Side-chain replacements in an antibody against an ArsR family regulator

An alanine with lysine, glutamine and glutamate neighbours makes a small nonpolar spot on one helix of the target, an ArsR family transcriptional regulator from the Rhizobium/Agrobacterium group. An antibody Fv was modelled over this spot. All structures and binding outcomes here were computed, not measured.

Target sequence: MSLSHSRRNQFVRLSSELLDAMANAQRLAILSILIGEEISVGSLSKRIGLSQSALSQHLSRLRSAGLVVTRRDAQTIYYRCEDSGVKQLVATLSELFPSKTPPASFGV

Starting Fv: VH: QVQLVQSGAEVKKPGSSVKVSCKASGGTFNDFVIIWVRQAPGQGLEWMGRIFVSTGITNYAQKFQGRVTITADKSTTTAYMELSSLRSEDTAVYYCARAEIDILAWMFVDWGQGTLVTVSS VL: DIQMTQSPSTLSASVGDRVTITCRASQSIFYVLAWYQQKPGKAPKLLIYKAKYLQSGVPSRFSGSGSGTEFTLTISSLQPDDFATYYCQQSWDRPFTFGQGTKLEIK

Folding the sequences together gives this model.
């Protein structure tokens, strides 16, 4: 196998694995928050509007894919995403599907 | 509409601490992300840190780590920034602002009027 | 830290002129850039977010462009109210950093 075929096969495999982990409306919403802030499961559950059980299943999928990391502070577990691939993909998707709503200072 | 009103100017001696308040009105304070920026005389803007009011989670610029403490009091809808071990180069106008986050983009939308802190012997 | 460098540091112009201010990032920040206007004795005011989107209430003579490492703020027809200092700001990585500023003065 040539080096160009080997590099193409690895690109396809790694890209497919990343996209598969992100290809879910709830997981994409979760990642969009976690790239910007570290947050507890309880707070994230309220933010997303999922039960903690449903959220935990999505977080487990993301953790298994290596896209999120945890930190324990006493009895609270915090999640964050520092993956550069996720960050760059979310940035790209945000440009392709831009929000038309300006930042929330409309009331002024 | 969100308004942020800061405490008045302060004159401090080297080695002391200052605590600047940032009283919010309008909006839902629990949902706010408050950031602090300073501006030395004739200089540009320098981000110091942030607090997510809902969770109390803070992040500080490394330059200020160990000297800055950012807090929020939900009952008074007031954020605070305390800077310790003051030096003359800490003389600046200190601003609080409410941040909005659109995916990765952080925008500082509503600003306090600024608080001049002068550090002199 | 991501360094933001503005040019020019000072710009003299007349009412009605078209002016352009440039901001350069030390690494790619994609589109994650904001522009602020600051008048003496006042807090900064958000003008542009995500490199090119106009904040509510900002006159349409302001526009932004660029991505990656090179960004511009353009004022198509300068008005008396536009004489101020302008800052770019990135939020791709912490610490969030500002350009050193561009002072726009009356010629």
């Amino acid at each position: 196998m040539s080096l160009s075929h080997s590099r193409r096969n690895q690109f396809v495999r790694l890209s497919s694995e990343l996209l598969d982990a992100m290809a879910n409306a709830q997981r994409l919403a979760i990642l969009s928050i976690l790239i910007g802030e570290e947050i507890s499961v309880g707070s994230l559950s309220k933010r997303i509007g999922l039960s903690q059980s449903a959220l935990s299943q999505h977080l487990s999928r993301l953790r298994s894919a290596g896209l999120v990391v945890t930190r324990r502070d006493a009895q609270t577990i915090y999640y964050r995403c520092e993956d550069s691939g996720v960050k760059q993909l979310v940035a790209t998707l945000s440009e392709l599907f831009p929000s038309k709503t300006p930042p929330a200072s409309f009331g002024v | 509409q969100v308004q942020l009103v800061q405490s008045g100017a302060e004159v401090k001696k080297p080695g002391s601490s200052v605590k600047v308040s940032c009283k919010a009105s309008g909006g839902t304070f629990n949902d706010f992300v408050i950031i602090w920026v300073r501006q030395a005389p004739g200089q540009g803007l320098e981000w110091m840190g942030r607090i997510f009011v809902s969770t109390g989670i803070t992040n500080y610029a490394q330059k200020f780590q160990g000297r800055v403490t950012i807090t929020a009091d939900k009952s008074t809808t007031t954020a605070y920034m305390e800077l310790s071990s003051l030096r003359s180069e800490d003389t600046a106008v200190y601003y609080c602002a409410r941040a909005e986050i659109d995916i990765l983009a952080w925008m500082f939308v509503d600003w306090g009027q600024g608080t001049l802190v002068t550090v002199s012997s | 830290d991501i360094q933001m460098t503005q040019s020019p540091s000072t710009l003299s112009a007349s009412v009605g002129d078209r002016v352009t201010i440039t901001c350069r990032a030390s690494q790619s920040i994609f589109y994650v850039l904001a522009w602020y206007q600051q008048k003496p004795g006042k807090a900064p005011k958000l003008l542009i977010y995500k490199a090119k989107y106009l904040q509510s209430g900002v006159p349409s003579r302001f526009s932004g462009s660029g991505s990656g490492t090179e960004f511009t703020l353009t004022i198509s027809s300068l008005q008396p109210d536009d004489f101020a200092t302008y800052y770019c700001q990135q939020s791709w990585d912490r610490p969030f950093t500002f350009g050193q500023g561009t002072k726009l003065e009356i010629k």

Numbering is sequential along each chain and follows no antibody scheme. The alanine, target Ala91, lay against heavy-chain Leu104 and light-chain Phe30, Tyr31 and Trp92, while CDR-H2 met a target loop at Glu37 and Glu38. Each design was built on and compared with the best so far, called the reference.

Design 1 combined heavy-chain p.Arg98Leu with light-chain p.Asp93Trp. The arginine had grazed target Ser105, and the aspartate had formed a salt bridge with target Lys87. This variant was predicted to be a far weaker binder than the reference, and it had no reliable pose. Losing the charge pair may have contributed.

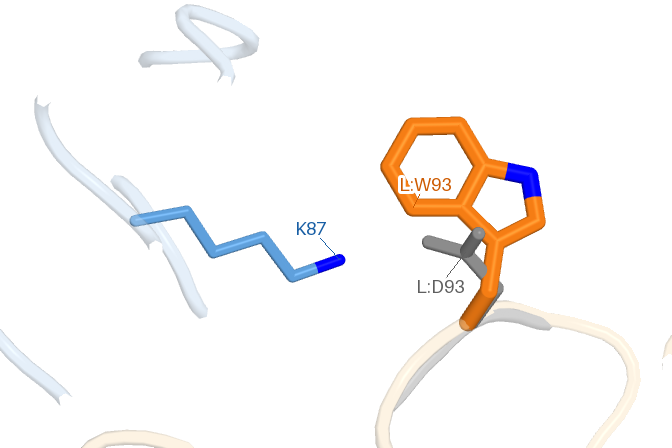
Light-chain p.Asp93Trp is laid onto the earlier pose beside target Lys87, with the old side chain gray, the new one orange and the target residue blue. Dashes in these pictures mark polar contacts in a single prediction; the text goes by what most predictions agree on, which may be fewer bonds.

Design 2 paired heavy-chain p.Phe52Val with light-chain p.Phe30Ala. The heavy-chain ring had rested on target Glu37, the light-chain ring on target Gln88 and Ala91. Together the replacements severely compromised predicted affinity. The Fv could not be placed with confidence, perhaps because both smaller side chains gave up packing surface.

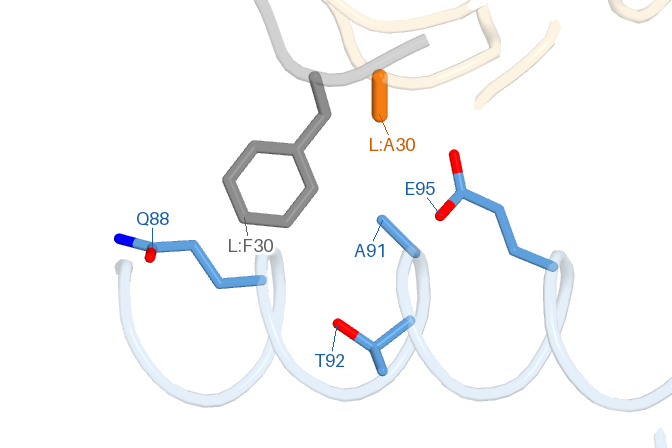
Light-chain p.Phe30Ala is shown with target Gln88, Ala91, Thr92 and Glu95.

Design 3 carried light-chain p.Tyr31Ile/p.Tyr53Asn. The first tyrosine had covered target Ala91, Ser94 and Glu95, while the second had only brushed Pro98. Against the reference, the pair likely lost heavily on computed binding. No dependable pose emerged, and a branched isoleucine may have been a poor substitute for a flat ring along the helix.

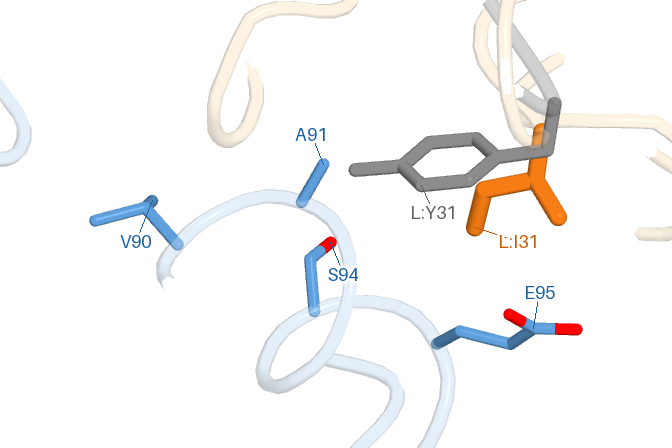
Light-chain p.Tyr31Ile is shown with target Val90, Ala91, Ser94 and Glu95.

Design 4 joined heavy-chain p.Ile103Tyr to light-chain p.Asp93Gly. The isoleucine had lightly touched target Val90 and Ser94, and the aspartate had paired with target Lys87. The variant was modelled as a far weaker binder, with no settled pose. Crowding by tyrosine, a looser loop and the missing charge were all possible causes.

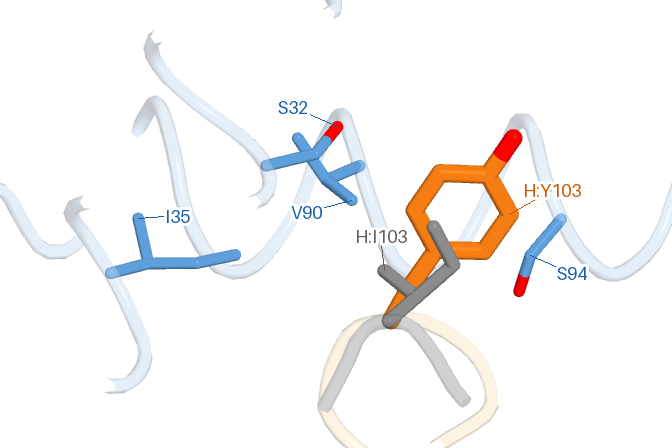
Heavy-chain p.Ile103Tyr appears with target Ser32, Ile35, Val90 and Ser94.

Design 5 introduced light-chain p.Phe30Arg/p.Tyr31Trp, exchanging the rings that lay along the target helix from Gln88 to Glu95. Predicted affinity improved, and this design became the reference. The arginine kept contact with target Ala91, hydrogen-bonded to Thr92 and to the side chain and backbone of Gln88, and formed a salt bridge with Glu95. The tryptophan preserved the tyrosine's packing and added a hydrogen bond to the target Ala91 backbone.

Both new side chains offered hydrogen-bond donors as well as packing surface, which probably suited this largely polar helix face. Elsewhere, heavy-chain Arg50 bonded to the backbone of target Gly36, and heavy-chain Gln1 and Val109 reached the target's C-terminal tail.

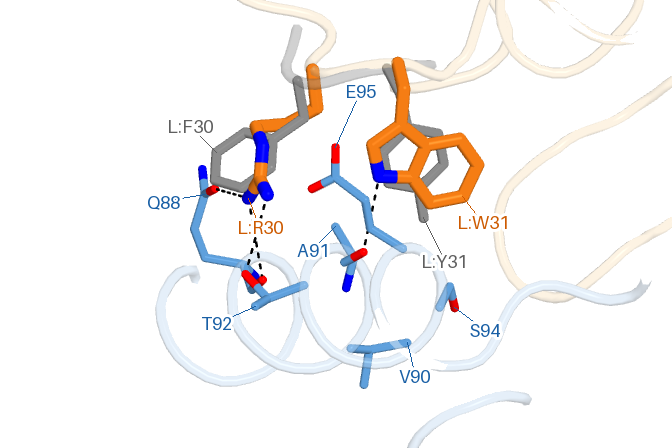
Light-chain p.Phe30Arg/p.Tyr31Trp is shown with target Gln88, Ala91, Thr92, Ser94 and Glu95.

Design 6 combined heavy-chain p.Thr28Asn, at a position without lasting target contact, with light-chain p.Arg30Ser, at the arginine bonded to target Gln88, Thr92 and Glu95. It likely lost to the reference on predicted binding. The serine only skimmed target Ala91, the asparagine found no partner, and heavy-chain Arg50 lost its backbone bond. Serine was probably too short to span the helix face.

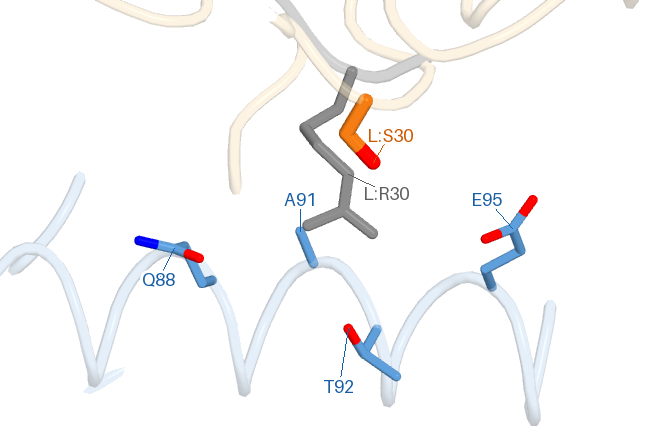
Light-chain p.Arg30Ser appears with target Gln88, Ala91, Thr92 and Glu95.

Design 7 carried heavy-chain p.Ile57Val/p.Asp110Glu. In the reference, the isoleucine leaned on target Ile39 and the aspartate grazed the tail from Ser105 to Gly107. The variant was about equal to the reference in predicted binding and was not kept. The valine met target Tyr78 instead, the glutamate made no steady contact, and some packing on target Pro103 disappeared, apparently at little net cost.

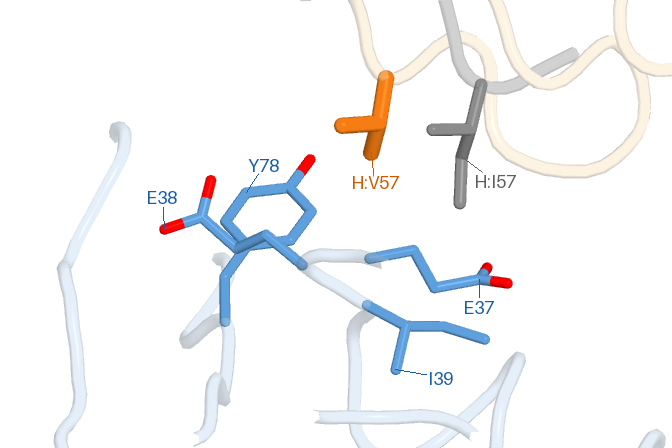
Heavy-chain p.Ile57Val is shown with target Glu37, Glu38, Ile39 and Tyr78.

Design 8 introduced heavy-chain p.Thr55Pro/p.Leu104Phe. The threonine had just reached target Ser43, and the leucine had sat among target Ile35, Lys87, Val90 and Ala91. Computed affinity was compromised. The proline pressed against Ser43 and the phenylalanine kept the leucine's partners, but heavy-chain Arg50 lost its bond to target Gly36. The ring may have fitted this largely nonpolar patch less well.

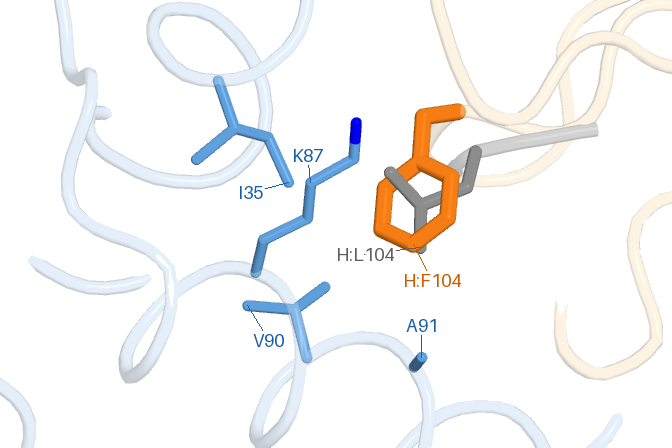
Heavy-chain p.Leu104Phe appears with target Ile35, Lys87, Val90 and Ala91.

Design 9 carried light-chain p.Arg30Phe/p.Arg94Thr. The first arginine had bonded to target Gln88, Thr92 and Glu95, and the second had brushed Gly36. The pair likely tied on predicted binding, so the reference stayed. The phenylalanine lay on target Gln88 and Ala91 without polar bonds, and the threonine made no steady contact. A ring at light-chain position 30 thus seemed adequate, at least with tryptophan beside it.

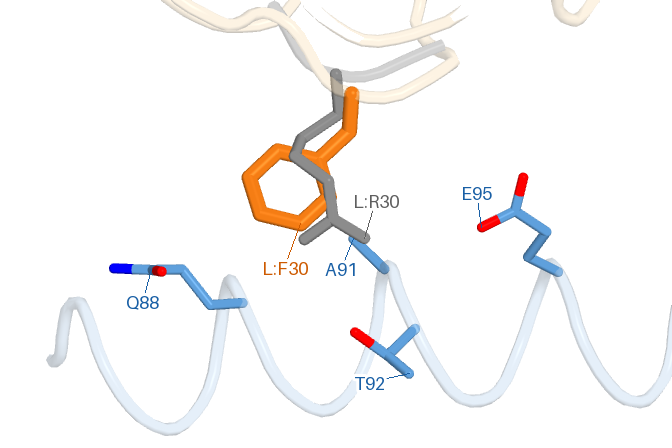
Light-chain p.Arg30Phe is shown with target Gln88, Ala91, Thr92 and Glu95.

Design 10 paired heavy-chain p.Ser54Tyr with light-chain p.Tyr49Glu. The serine had lacked a steady partner, while the framework tyrosine had rested on target Pro102 and Pro103. This variant was predicted to be a stronger binder and became the reference. The new tyrosine hydrogen-bonded to target Glu37 and Arg47 and lay against Ser43, and the glutamate formed a salt bridge with target Lys100.

The pose shifted, bringing light-chain Tyr53 onto that lysine and releasing heavy-chain contacts farther along the tail. Either the longer reach of tyrosine or the new charge pair could have explained the gain.

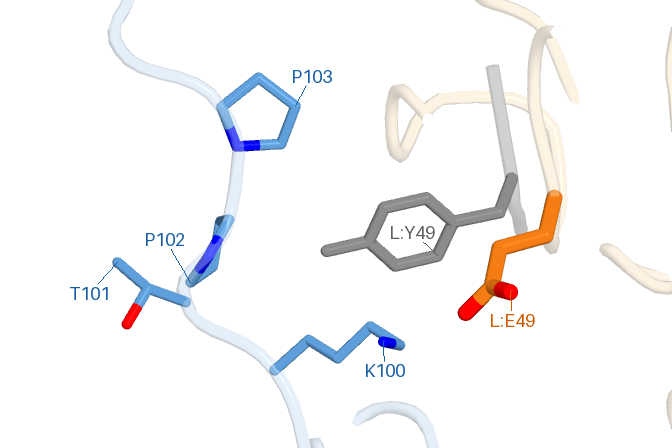
Light-chain p.Tyr49Glu appears with target Lys100, Thr101, Pro102 and Pro103.

Design 11 combined heavy-chain p.Leu104Val with light-chain p.Arg30Phe. The leucine had covered target Ile35, Lys87, Val90 and Ala91, and the arginine had bonded along the helix. Modelled affinity was badly compromised. The valine reached only target Ala91, the phenylalanine only Gln88, and light-chain Trp31 lost target Ser94. Since the same light-chain replacement had been tolerated in design 9, the short valine was the likelier cause.

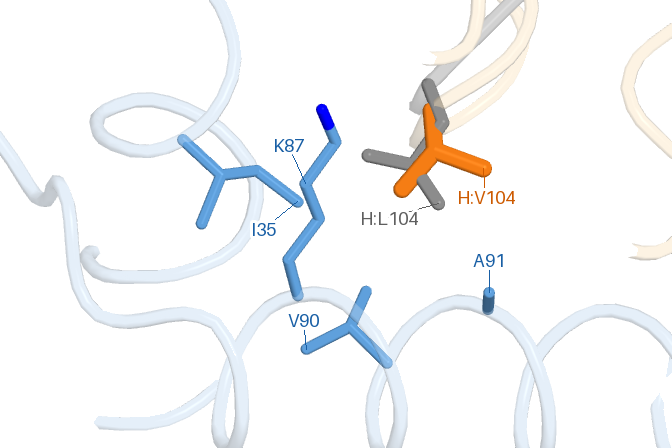
Heavy-chain p.Leu104Val is shown with target Ile35, Lys87, Val90 and Ala91.

Design 12 introduced heavy-chain p.Tyr54Ile/p.Leu104Lys, replacing the tyrosine bonded to target Glu37 and Arg47 and the leucine beside target Ile35 and Val90. It likely lost by a wide margin on computed binding and yielded no trustworthy pose. Isoleucine could not supply the tyrosine's hydrogen bonds, and lysine would presumably have put a charge on nonpolar surface next to the like-charged target Lys87.

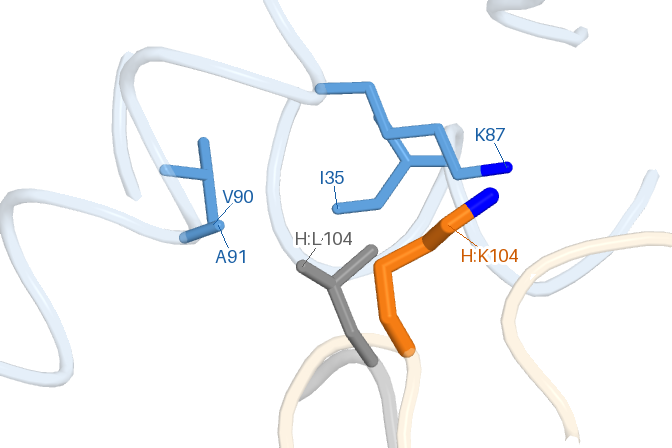
Heavy-chain p.Leu104Lys is laid onto the earlier pose with target Ile35, Lys87, Val90 and Ala91.

Design 13 joined heavy-chain p.Phe52Lys to light-chain p.Lys52Ala. The phenylalanine had lain against target Glu37, and the lysine against target Pro103. The variant was predicted to be a far weaker binder. The new lysine did form a salt bridge with Glu37, and the alanine still touched Pro103, but the pose moved and heavy-chain Ile57 left target Tyr78. The ring's shape may have mattered more than an added charge pair.

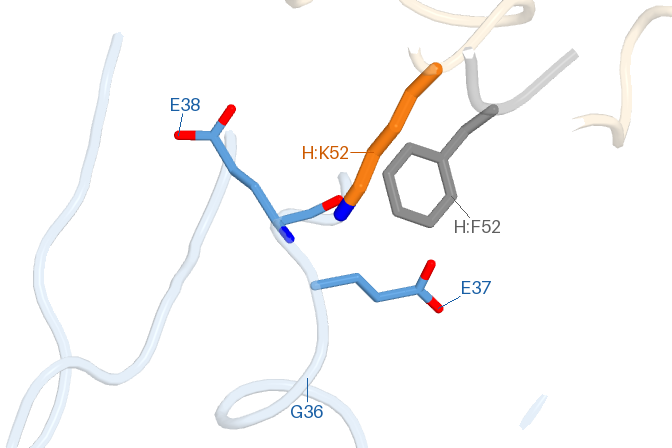
Heavy-chain p.Phe52Lys appears with target Gly36, Glu37 and Glu38.

Design 14 restored the starting residues through light-chain p.Arg30Phe/p.Trp31Tyr. The arginine had bonded to target Gln88, Thr92 and Glu95, and the tryptophan to the Ala91 backbone. Predicted affinity fell. The restored rings still covered the helix but made none of those bonds, which suggested that polar contacts there added something beyond packing.

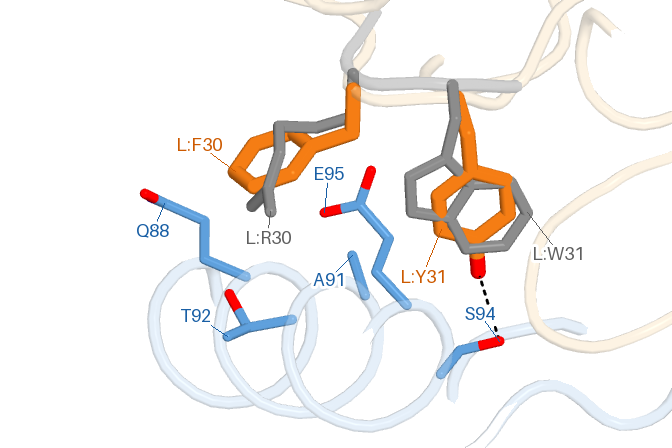
Light-chain p.Arg30Phe/p.Trp31Tyr is shown with target Gln88, Ala91, Thr92, Ser94 and Glu95.

Design 15 paired heavy-chain p.Asp102Asn with light-chain p.Trp92Gln. The aspartate had hydrogen-bonded to target Ser99. The tryptophan had spread over target Lys87, Gln88 and Ala91, with a backbone hydrogen bond to Lys87. Against the reference, the pair likely lost heavily on modelled binding. No convincing pose remained, plausibly because glutamine lacked the broad surface of the indole ring.

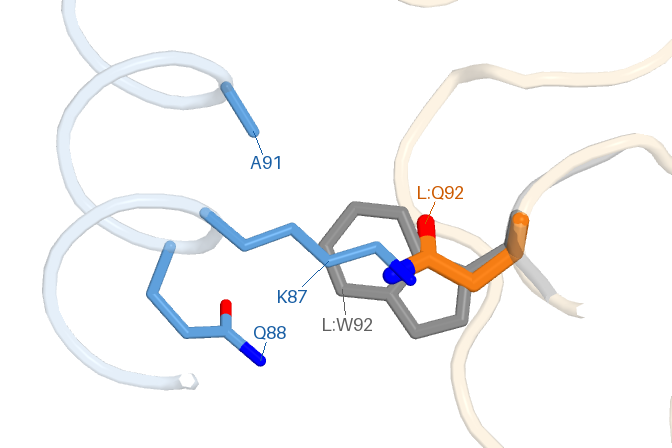
Light-chain p.Trp92Gln is laid onto the earlier pose with target Lys87, Gln88 and Ala91.

Design 16 combined heavy-chain p.Leu104Met with light-chain p.Asp93Asn. The leucine had occupied the patch at target Ile35 and Val90, while the aspartate by now only grazed target Lys87. The variant was computed to be a weaker binder. Methionine kept the leucine's partners, asparagine hydrogen-bonded to Lys87, and heavy-chain Thr55 gained target Tyr78, so the contacts did not explain the loss.

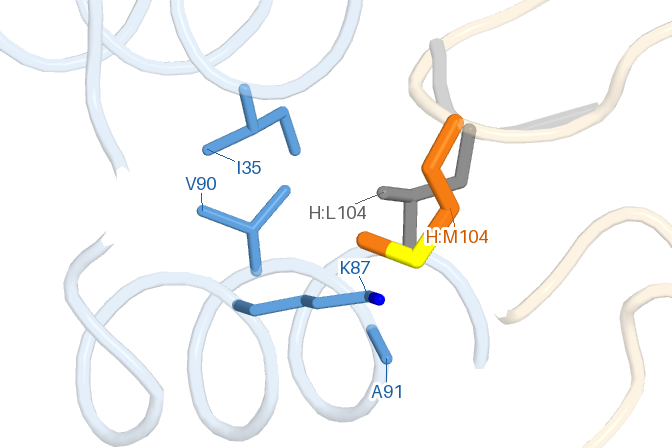
Heavy-chain p.Leu104Met appears with target Ile35, Lys87, Val90 and Ala91.

Design 17 joined heavy-chain p.Leu104Phe, on the same patch, to light-chain p.Lys52Tyr, where the lysine had touched target Pro103. Expected affinity was severely compromised, and the Fv had no reliable placement. This echoed design 8 in suggesting a poor fit for phenylalanine, though the tyrosine may have shared the blame.

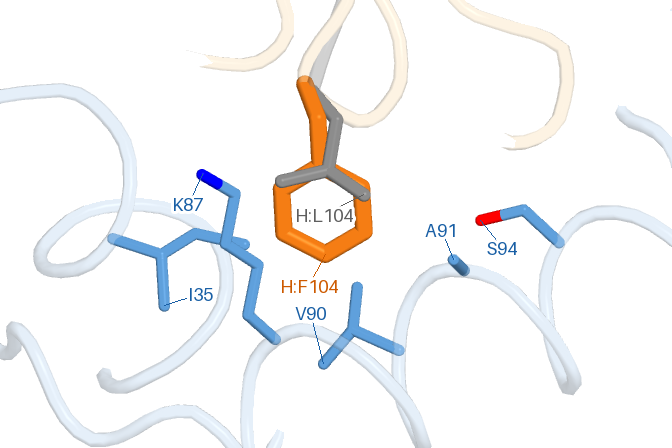
Heavy-chain p.Leu104Phe is laid onto the earlier pose with target Ile35, Lys87, Val90, Ala91 and Ser94.

Design 18 paired heavy-chain p.Ile101Glu with light-chain p.Trp31Tyr. The isoleucine had made no steady contact, and the tryptophan had covered target Ala91, Ser94 and Glu95 while bonding to the Ala91 backbone. The pair likely won on predicted binding and became the reference. The tyrosine kept the packing and hydrogen-bonded to target Ser94 instead, while the glutamate only brushed target Ser32. These small changes did not clearly explain the gain, and neither replacement could be credited alone.

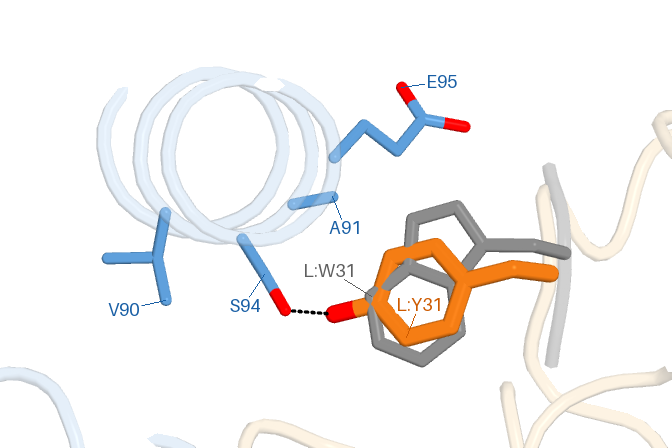
Light-chain p.Trp31Tyr is shown with target Val90, Ala91, Ser94 and Glu95.

Design 18 was the best overall and was predicted to bind far better than the start, with moderate confidence in its modelled interface. It carried heavy-chain p.Ser54Tyr/p.Ile101Glu and light-chain p.Phe30Arg/p.Tyr49Glu, light-chain position 31 having returned to tyrosine. The salt bridge to target Lys100 was no longer among its main contacts.

Final Fv: VH: QVQLVQSGAEVKKPGSSVKVSCKASGGTFNDFVIIWVRQAPGQGLEWMGRIFVYTGITNYAQKFQGRVTITADKSTTTAYMELSSLRSEDTAVYYCARAEEDILAWMFVDWGQGTLVTVSS VL: DIQMTQSPSTLSASVGDRVTITCRASQSIRYVLAWYQQKPGKAPKLLIEKAKYLQSGVPSRFSGSGSGTEFTLTISSLQPDDFATYYCQQSWDRPFTFGQGTKLEIK

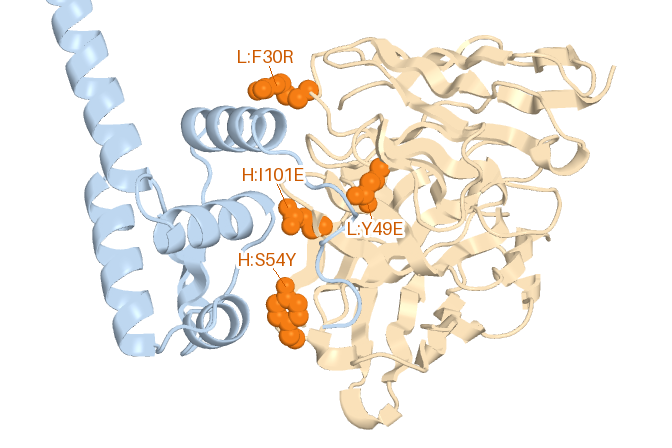
The final complex shows the target in pale blue and the Fv in pale orange, with side chains that differ from the start as orange spheres.

Along the target helix from Lys87 to Glu95, the predictions favored large side chains that could both pack and hydrogen-bond: light-chain Arg30, tyrosine or tryptophan at light-chain position 31, and light-chain Trp92, with light-chain Asp93 opposite target Lys87. They favored heavy-chain Leu104 on the patch at target Ile35 and Val90, since every design with valine, methionine, phenylalanine or lysine there fared worse. Around target Glu37 they favored the rings of heavy-chain Phe52 and Tyr54, supported by heavy-chain Arg50 and an aliphatic residue at heavy-chain position 57.

The predictions argued against very small residues at light-chain position 30, against removing the rings at light-chain positions 31 and 92, and against trading heavy-chain Phe52 or Leu104 for a charge. Because replacements always came in pairs, each of these single-position preferences remained an inference.